# Mutating a nanobody against phenolic acid decarboxylase

The target is phenolic acid decarboxylase from Streptomyces: MAYYRALDEGATLRHHFRHADEEDGLWYFEAVPDRGELVVIKQVELTSAGQLHQYSWEHLEDEHGGLTDQAVDPEKDPLEPIPAGEFHQVWNR

The starting nanobody, numbered sequentially along its chain: AVQLQASGGGFVQPGGSLRLSCAASGFTSNIRGMGWFRQAPGKEREFVSAIFLRPDMTYYADSVKGRFTISRDNSKNTVYLQMNSLRAEDTATYYCAANRTNLYGDESKLYWGQGTQVTVSS

Structure prediction before any mutation:
Amino acid sequence: MAYYRALDEGATLRHHFRHADEEDGLWYFEAVPDRGELVVIKQVELTSAGQLHQYSWEHLEDEHGGLTDQAVDPEKDPLEPIPAGEFHQVWNR
Amino acid sequence: AVQLQASGGGFVQPGGSLRLSCAASGFTSNIRGMGWFRQAPGKEREFVSAIFLRPDMTYYADSVKGRFTISRDNSKNTVYLQMNSLRAEDTATYYCAANRTNLYGDESKLYWGQGTQVTVSS
């Protein structure tokens, strides 16, 4: 909790990504640099059924999932960079 | 989808050691925590160990505490299970699992790898 909060409060550069899974679900991420890695600090799953599950330092996990603890590798991971506005539209639903 | 590749199983004498590895690939950016379960013939699958990053936290079933150590290579999406002081009752198929929820919750929501056989016998 304190670790992710410190990253969120201290970040000056934020990256946003989207991934469409094989079941027509959508995933959105906000990531920030930390010690040579890109760390996810906000995450959204929008299921194909229209359910929305959000994770951050305020809500790390629940019965539907949790904030990933995996670093992002934009060169190897199947993630599409997106504008911040696209992420915020989903986050603020 | 995520793929989990487990390896390192084998045949070992009681008191011996083995090290299991599990590498995650594919869409790994929805994983929170990785761990190990095992299933002996005729028994239900049981939790063995789990590890989380940020913060670093490890969990063990009571039956393996002090003998097994879980660790993780943060840069390679790989977890390891060092199994020491192995006993006959540790004989099982060991499964790597990755968590979309907590590892103690609904097992139908875990990603599962193929099992690797560990046999402890003289």
């Amino acid at each position: 909790m304190a670790y992710y909060r410190a990253l969120d409060e201290g970040a000056t550069l934020r990256h946003h990504f989207r991934h469409a899974d094989e079941e027509d679900g959508l995933w959105y991420f906000e990531a920030v640099p930390d010690r040579g890695e890109l760390v996810v600090i906000k995450q959204v799953e929008l299921t194909s059924a229209g359910q929305l599950h959000q994770y951050s330092w305020e809500h790390l996990e629940d019965e539907h999932g949790g904030l990933t603890d995996q670093a992002v590798d934009p060169e190897k991971d199947p993630l599409e960079p997106i504008p911040a506005g696209e992420f915020h539209q989903v986050w603020n639903r | 989808a995520v793929q989990l590749q487990a390896s390192g199983g084998g045949f070992v004498q009681p008191g011996g050691s083995l090290r299991l590895s599990c590498a995650a690939s594919g869409f790994t950016s929805n994983i929170r925590g990785m761990g190990w379960f095992r299933q002996a013939p005729g028994k239900e699958r049981e939790f063995v160990s789990a590890i989380f990053l940020r913060p670093d936290m490890t969990y063990y079933a009571d039956s393996v505490k002090g003998r097994f150590t879980i660790s993780r290579d943060n840069s390679k999406n790989t977890v390891y299970l060092q199994m020491n002081s192995l006993r006959a009752e540790d004989t099982a198929t060991y499964y790597c699992a990755a968590n979309r929820t907590n590892l103690y919750g609904d097992e139908s929501k875990l990603y599962w790898g193929q099992g690797t056989q560990v046999t402890v016998s003289s």

All structures and binding effects described here are computed predictions, not measurements.

## Valine in place of Phe27, leucine in place of Thr101

The binder's Phe27, in CDR1, rests against target His19, Trp27, Phe29, Pro78 and Leu79; its Thr101, in CDR3, grazes target loop residues 62–65. Modelled with the target, this mutant seems a weaker binder than the starting design, and both mutations are dropped. No reliable pose emerges, but valine may be too small for the aromatic patch.

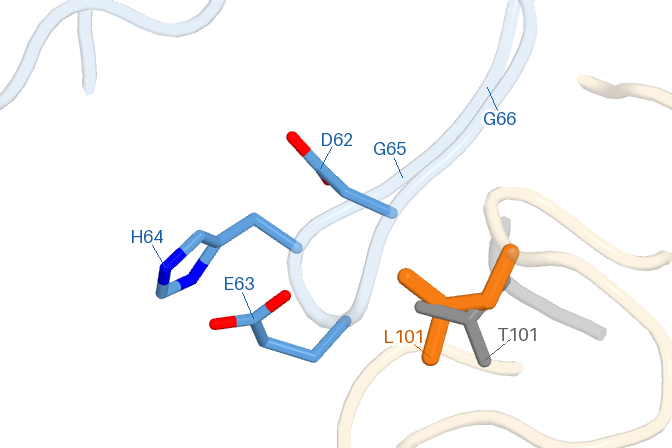
Leucine in place of Thr101 near target Asp62 to Gly66, with the old side chain gray, the new orange and target residues blue. Dashes in these pictures mark polar contacts in a single prediction; the discussion ignores those that don't recur across predictions.

## Arginine in place of Ile31, tryptophan in place of Arg32

In CDR1, Ile31 touches target Gln70, and Arg32 forms a salt bridge with target Glu61. With this pair, the binder is predicted to end up binding worse. Its placement is uncertain, and either mutation could be responsible.

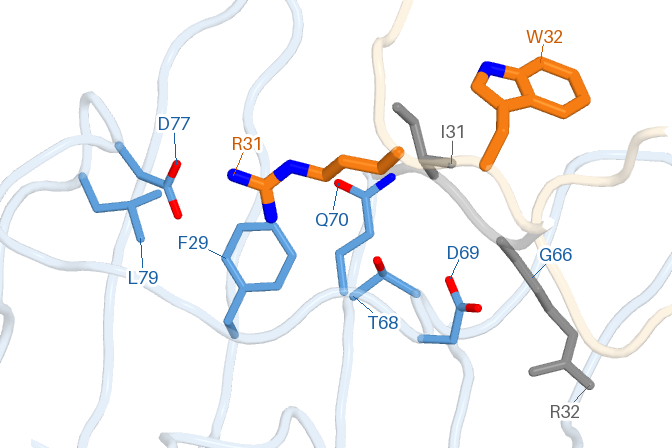
Arginine in place of Ile31 and tryptophan in place of Arg32, near target Thr68, Asp69 and Gln70.

## Glutamate in place of Arg32

Besides its salt bridge, binder Arg32 contacts target Gly66 and the Leu67 backbone. This mutation is likely a large setback. The model settles on no pose; repulsion from target Glu61 is a plausible cause.

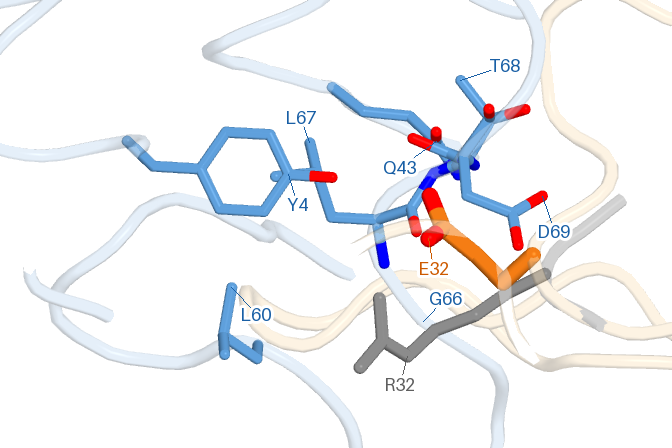
Glutamate in place of Arg32, overlaid on the earlier pose near target Gly66 and Leu67.

## Isoleucine in place of Asn30, leucine in place of Tyr104

Asn30 in CDR1 lies against target Trp27, while Tyr104 in CDR3 has no lasting contact. With both mutations present, the binder's grip is expected to stay about the same, and neither is kept. Ile30 preserves the Trp27 contact, suggesting a tolerant position.

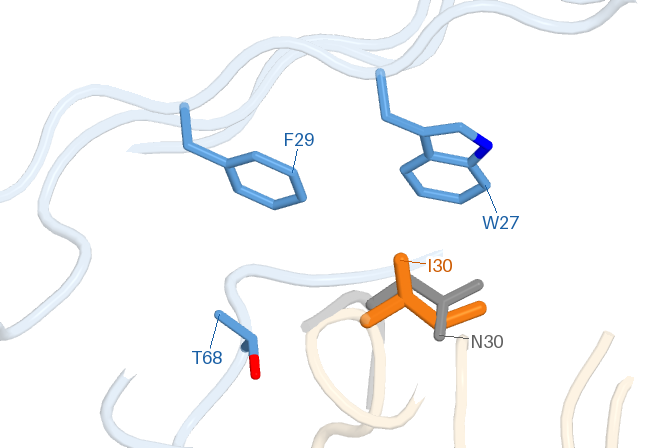
Isoleucine in place of Asn30, near target Trp27, Phe29 and Thr68.

## Methionine in place of Phe52, glycine in place of Arg54

In CDR2, Phe52 brushes target Asp69, while Arg54 lies along target Tyr3, Tyr4 and Val39 and pairs with Glu37. The modelled mutant appears to bind more weakly. It has no dependable pose, perhaps because glycine supplies neither packing nor charge.

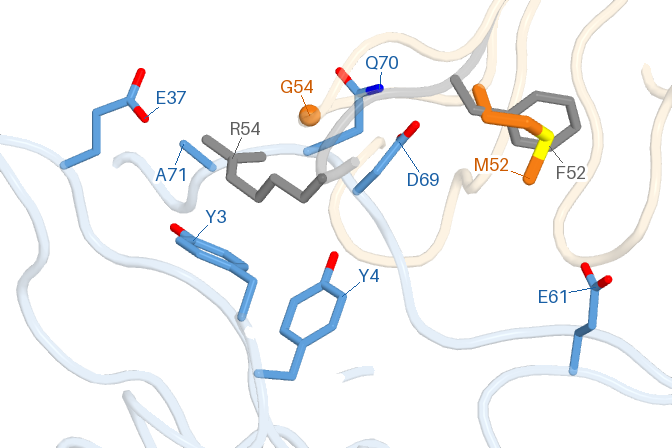
Methionine in place of Phe52 and glycine in place of Arg54, overlaid on the earlier pose near target Tyr4, Glu37 and Asp69.

## Leucine in place of Ser29

Ser29 in CDR1 touches only target Phe29. As for leucine, the prediction is far better binding, making this the best design so far. Leu29 reaches target Phe29, Thr68, Gln70, Val72 and Leu79, probably filling a largely hydrophobic hollow that serine leaves open.

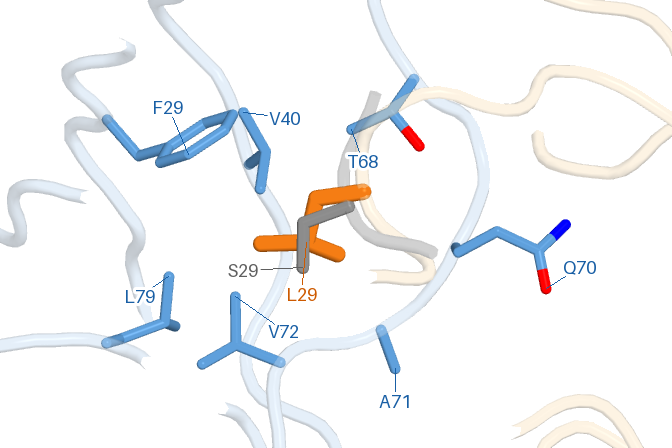
Leucine in place of Ser29, near target Phe29, Val72 and Leu79.

## Proline in place of Arg32, leucine in place of Tyr104

Binder Arg32 now contacts target Glu61 and Asp69; binder Tyr104 still lacks a steady partner. These mutations are likely a major step back from the Leu29 design. No convincing pose results. Proline removes the charge and may distort CDR1.

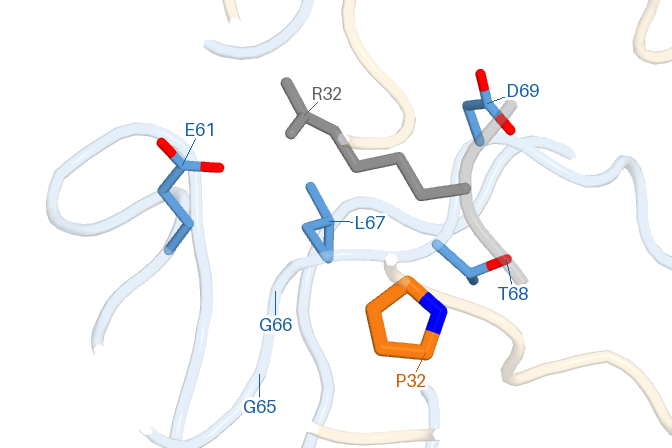
Proline in place of Arg32, near target Glu61 and Asp69.

## Threonine in place of Ile31, valine in place of Arg54

Binder Ile31 meets target Gln70, and binder Arg54 spans target Tyr3, Tyr4, Glu37 and Val39. Given these mutations, the predicted hold loosens greatly. Thr31 loses Gln70 and Val54 keeps only Tyr4, so lost packing and the missing salt bridge may both contribute.

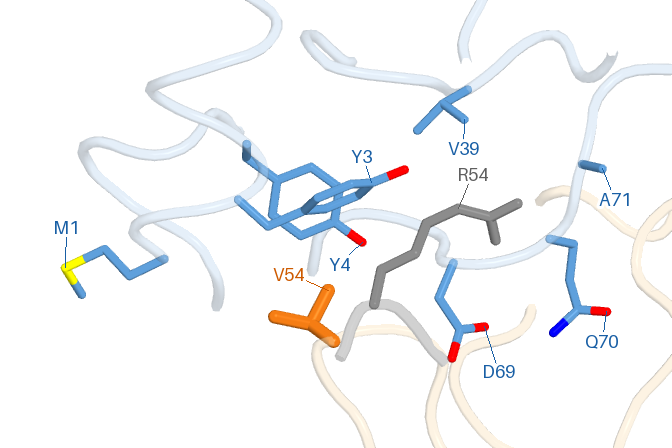
Valine in place of Arg54, near target Tyr3, Tyr4 and Val39.

## Leucine in place of Ile31

Binder Ile31 also hydrogen-bonds through its backbone to target Thr68. In the modelled complex, this mutant looks like a weaker binder. That bond survives, but packing against target Gln70 disappears, and binder Thr101 loses target Gly66. Side-chain shape seems to matter beyond hydrophobicity.

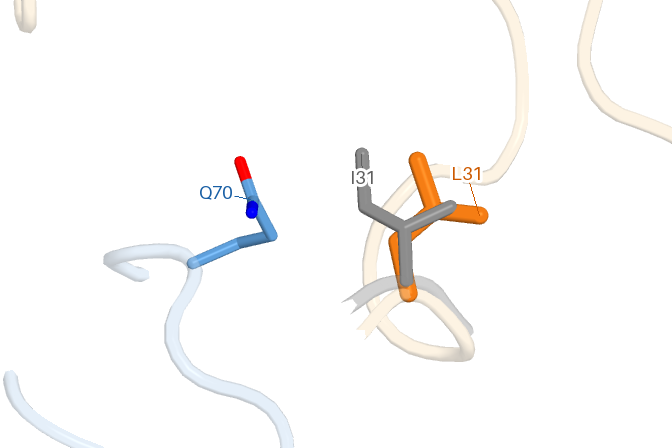
Leucine in place of Ile31, near target Gln70.

## Glutamate in place of Arg32, serine in place of Asn102

Binder Arg32 pairs with target Glu61, and Asn102 in CDR3 hydrogen-bonds to target Glu45. Here, computed binding ends up far worse. The pose shifts, Ser102 loses the hydrogen bond, and Glu32 sits near target Glu61, where the like charges probably repel.

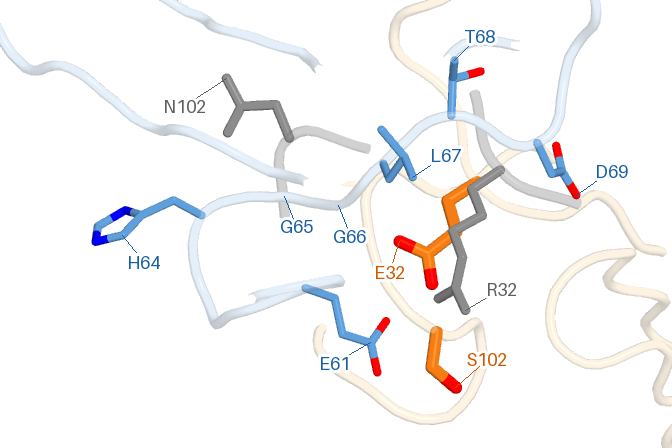
Glutamate in place of Arg32 and serine in place of Asn102, near target Glu61 and His64.

## Glycine in place of Leu53, lysine in place of Arg54

In CDR2, Leu53 leans on target Asp69, whose backbone accepts a hydrogen bond from binder Arg54. The pair is likely an improvement and joins Leu29 in the best design so far. Gly53 retains a backbone hydrogen bond to Asp69; Lys54 loses arginine's bond but keeps target Tyr3, Tyr4, Val39 and Glu37. Glycine may relieve crowding, though this mutant cannot separate the two effects.

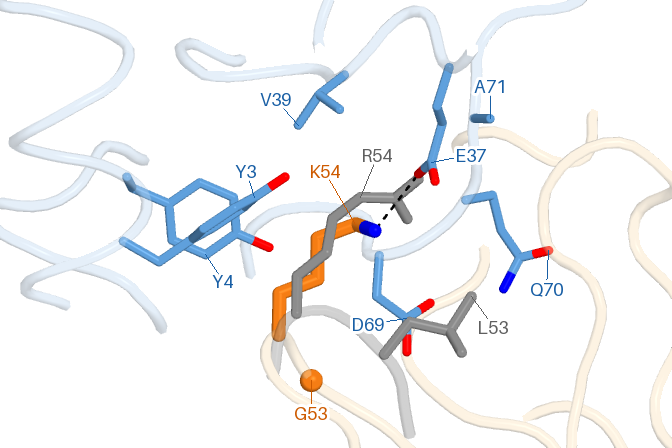
Glycine in place of Leu53 and lysine in place of Arg54, near target Tyr4, Glu37 and Asp69.

## Methionine in place of Phe27, isoleucine in place of Phe52

Binder Phe27 covers the target's aromatic patch, while binder Phe52 skims target Asp69. With these mutations, the predicted hold stays much as it was. Met27 keeps the patch except target Trp27, and Ile52 remains peripheral, so a sizeable hydrophobic residue may suffice at 27. Neither is retained.

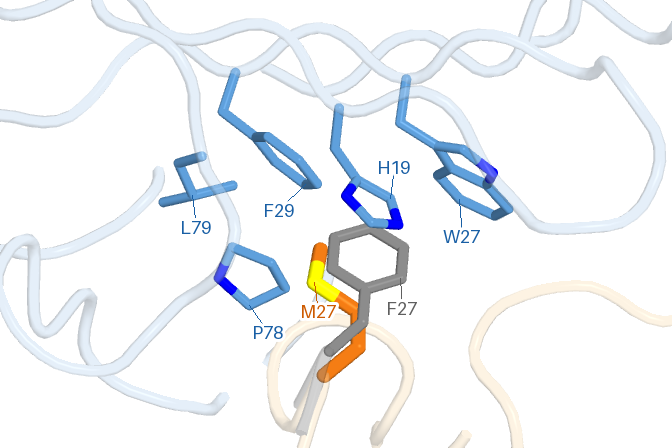
Methionine in place of Phe27, near target His19, Trp27 and Phe29.

## Proline in place of Ile51, alanine in place of Gly53

In CDR2, Ile51 makes no persistent target contact, and the Gly53 backbone bonds to target Asp69. When modelled, this mutant seems a much weaker binder. Its pose is unresolved; proline could disturb the fold, and alanine could crowd Asp69.

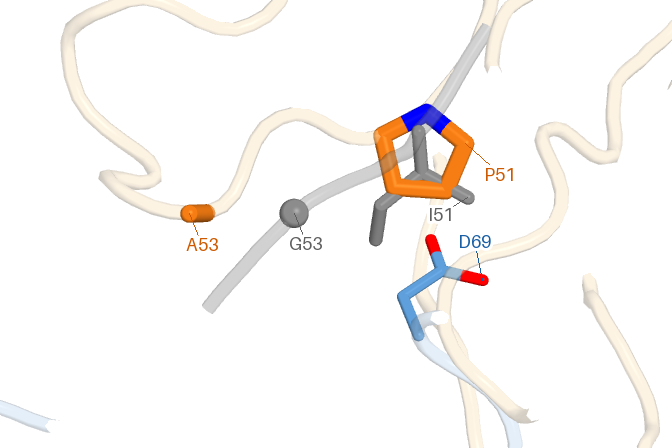
Proline in place of Ile51 and alanine in place of Gly53, overlaid on the earlier pose near target Asp69.

## Isoleucine in place of Asn30, aspartate in place of Gly105

Binder Asn30 touches target Trp27; Gly105 in CDR3 has no regular partner. For this pair, predicted binding ends up better, and both enter the best design so far. Ile30 still meets Trp27 and Asp105 makes no stable contact, so the contacts do not explain the gain.

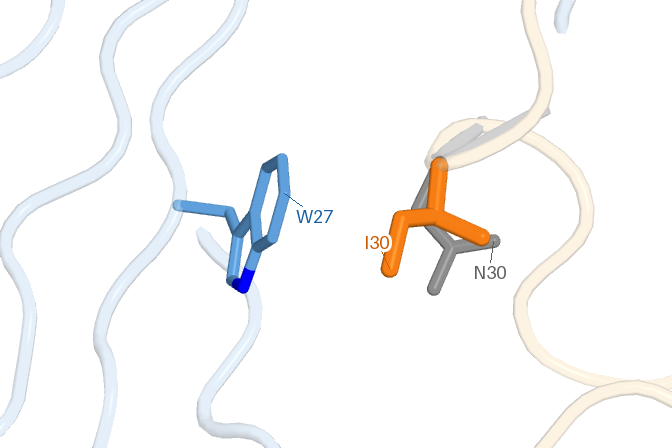
Isoleucine in place of Asn30, near target Trp27.

## Phenylalanine in place of Leu29

Binder Leu29 nestles among target Phe29, Val72 and Leu79. The mutation is likely a severe setback. No trustworthy pose is found, suggesting that the ring is too bulky for this hollow.

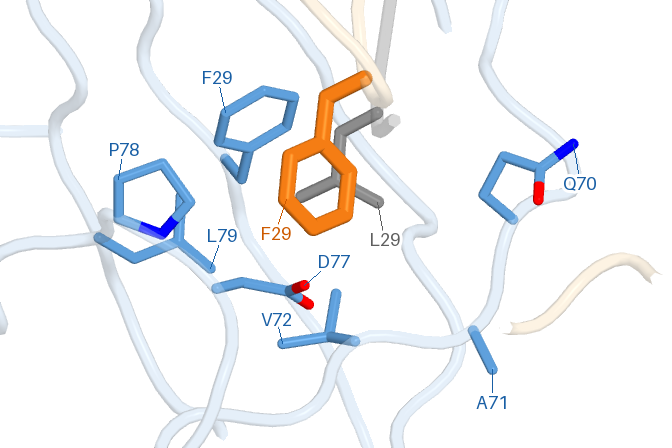
Phenylalanine in place of Leu29, near target Phe29, Val72 and Leu79.

## Arginine in place of both Gly53 and Lys54

Binder Gly53 bonds to target Asp69, and binder Lys54 pairs with target Glu37. Once both arginines are present, the hold is expected to loosen sharply. Both form salt bridges with Glu37 and earlier contacts persist, so the contacts leave this unexplained; crowding is one possibility.

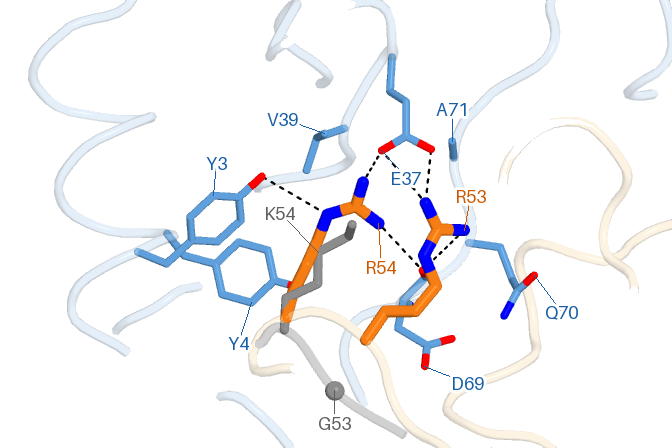
Arginine in place of Gly53 and Lys54, near target Tyr4, Glu37 and Asp69.

## Alanine in place of Gly53

Binder Gly53 meets target Asp69 through its backbone alone. The modelled mutant appears to bind far more weakly. Ala53 presses against Asp69, which loses its salt bridge to the binder's framework Arg72. Even a methyl group apparently disrupts this arrangement.

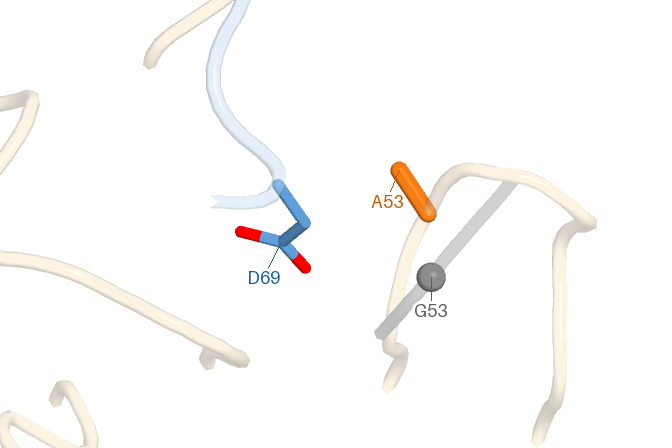
Alanine in place of Gly53 near target Asp69, with the old binder overlaid on the new pose.

## Lysine in place of Arg32, glutamate in place of Gly53

Binder Arg32 pairs with target Glu61, and binder Gly53 adjoins target Asp69. As for these mutations, predicted binding ends up much worse. Lys32 misses the salt bridge, Glu53 probably repels Asp69, and binder Ile31 loses its backbone bonds to the target.

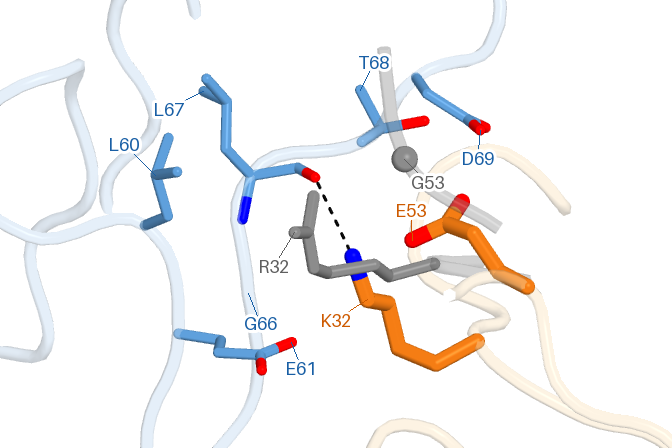
Lysine in place of Arg32 and glutamate in place of Gly53, near target Glu61 and Asp69.

## What the target wants

The best design overall carries Leu29, Ile30, Gly53, Lys54 and Asp105, and is predicted to bind far better than the start: AVQLQASGGGFVQPGGSLRLSCAASGFTLIIRGMGWFRQAPGKEREFVSAIFGKPDMTYYADSVKGRFTISRDNSKNTVYLQMNSLRAEDTATYYCAANRTNLYDDESKLYWGQGTQVTVSS

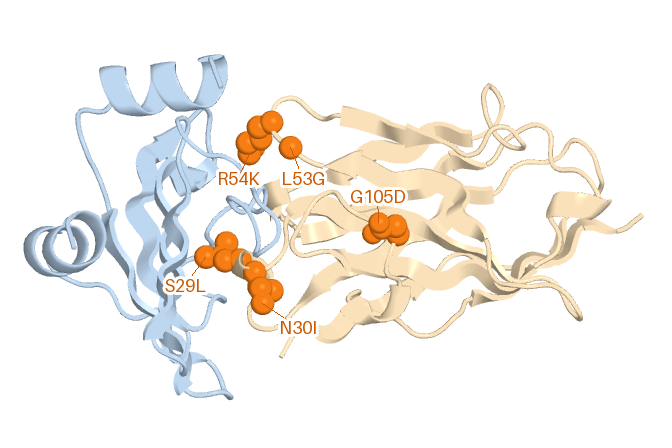
The final complex, with the target pale blue, the binder pale orange and the changed side chains as orange spheres.

The predictions favor an interface carried largely by CDR1 and CDR2. They support a sizeable hydrophobic side chain at binder position 27, isoleucine at 31 and, most clearly, leucine at 29, where serine seems too small and phenylalanine too large.

They also favor positive charges facing the target's acids: binder Arg32 with Glu61, and a long basic residue at 54 with Glu37. Binder Arg72 and Arg100 pair with target Asp69 and Glu45, though neither is tested by mutation. Glycine is preferred at 53, apparently leaving room for Asp69, while Ile30 and Asp105 are supported only as a pair.

The changes to avoid, by these predictions, are replacing Arg32, especially with an acid, putting a short uncharged residue at 54, and adding a side chain at 53.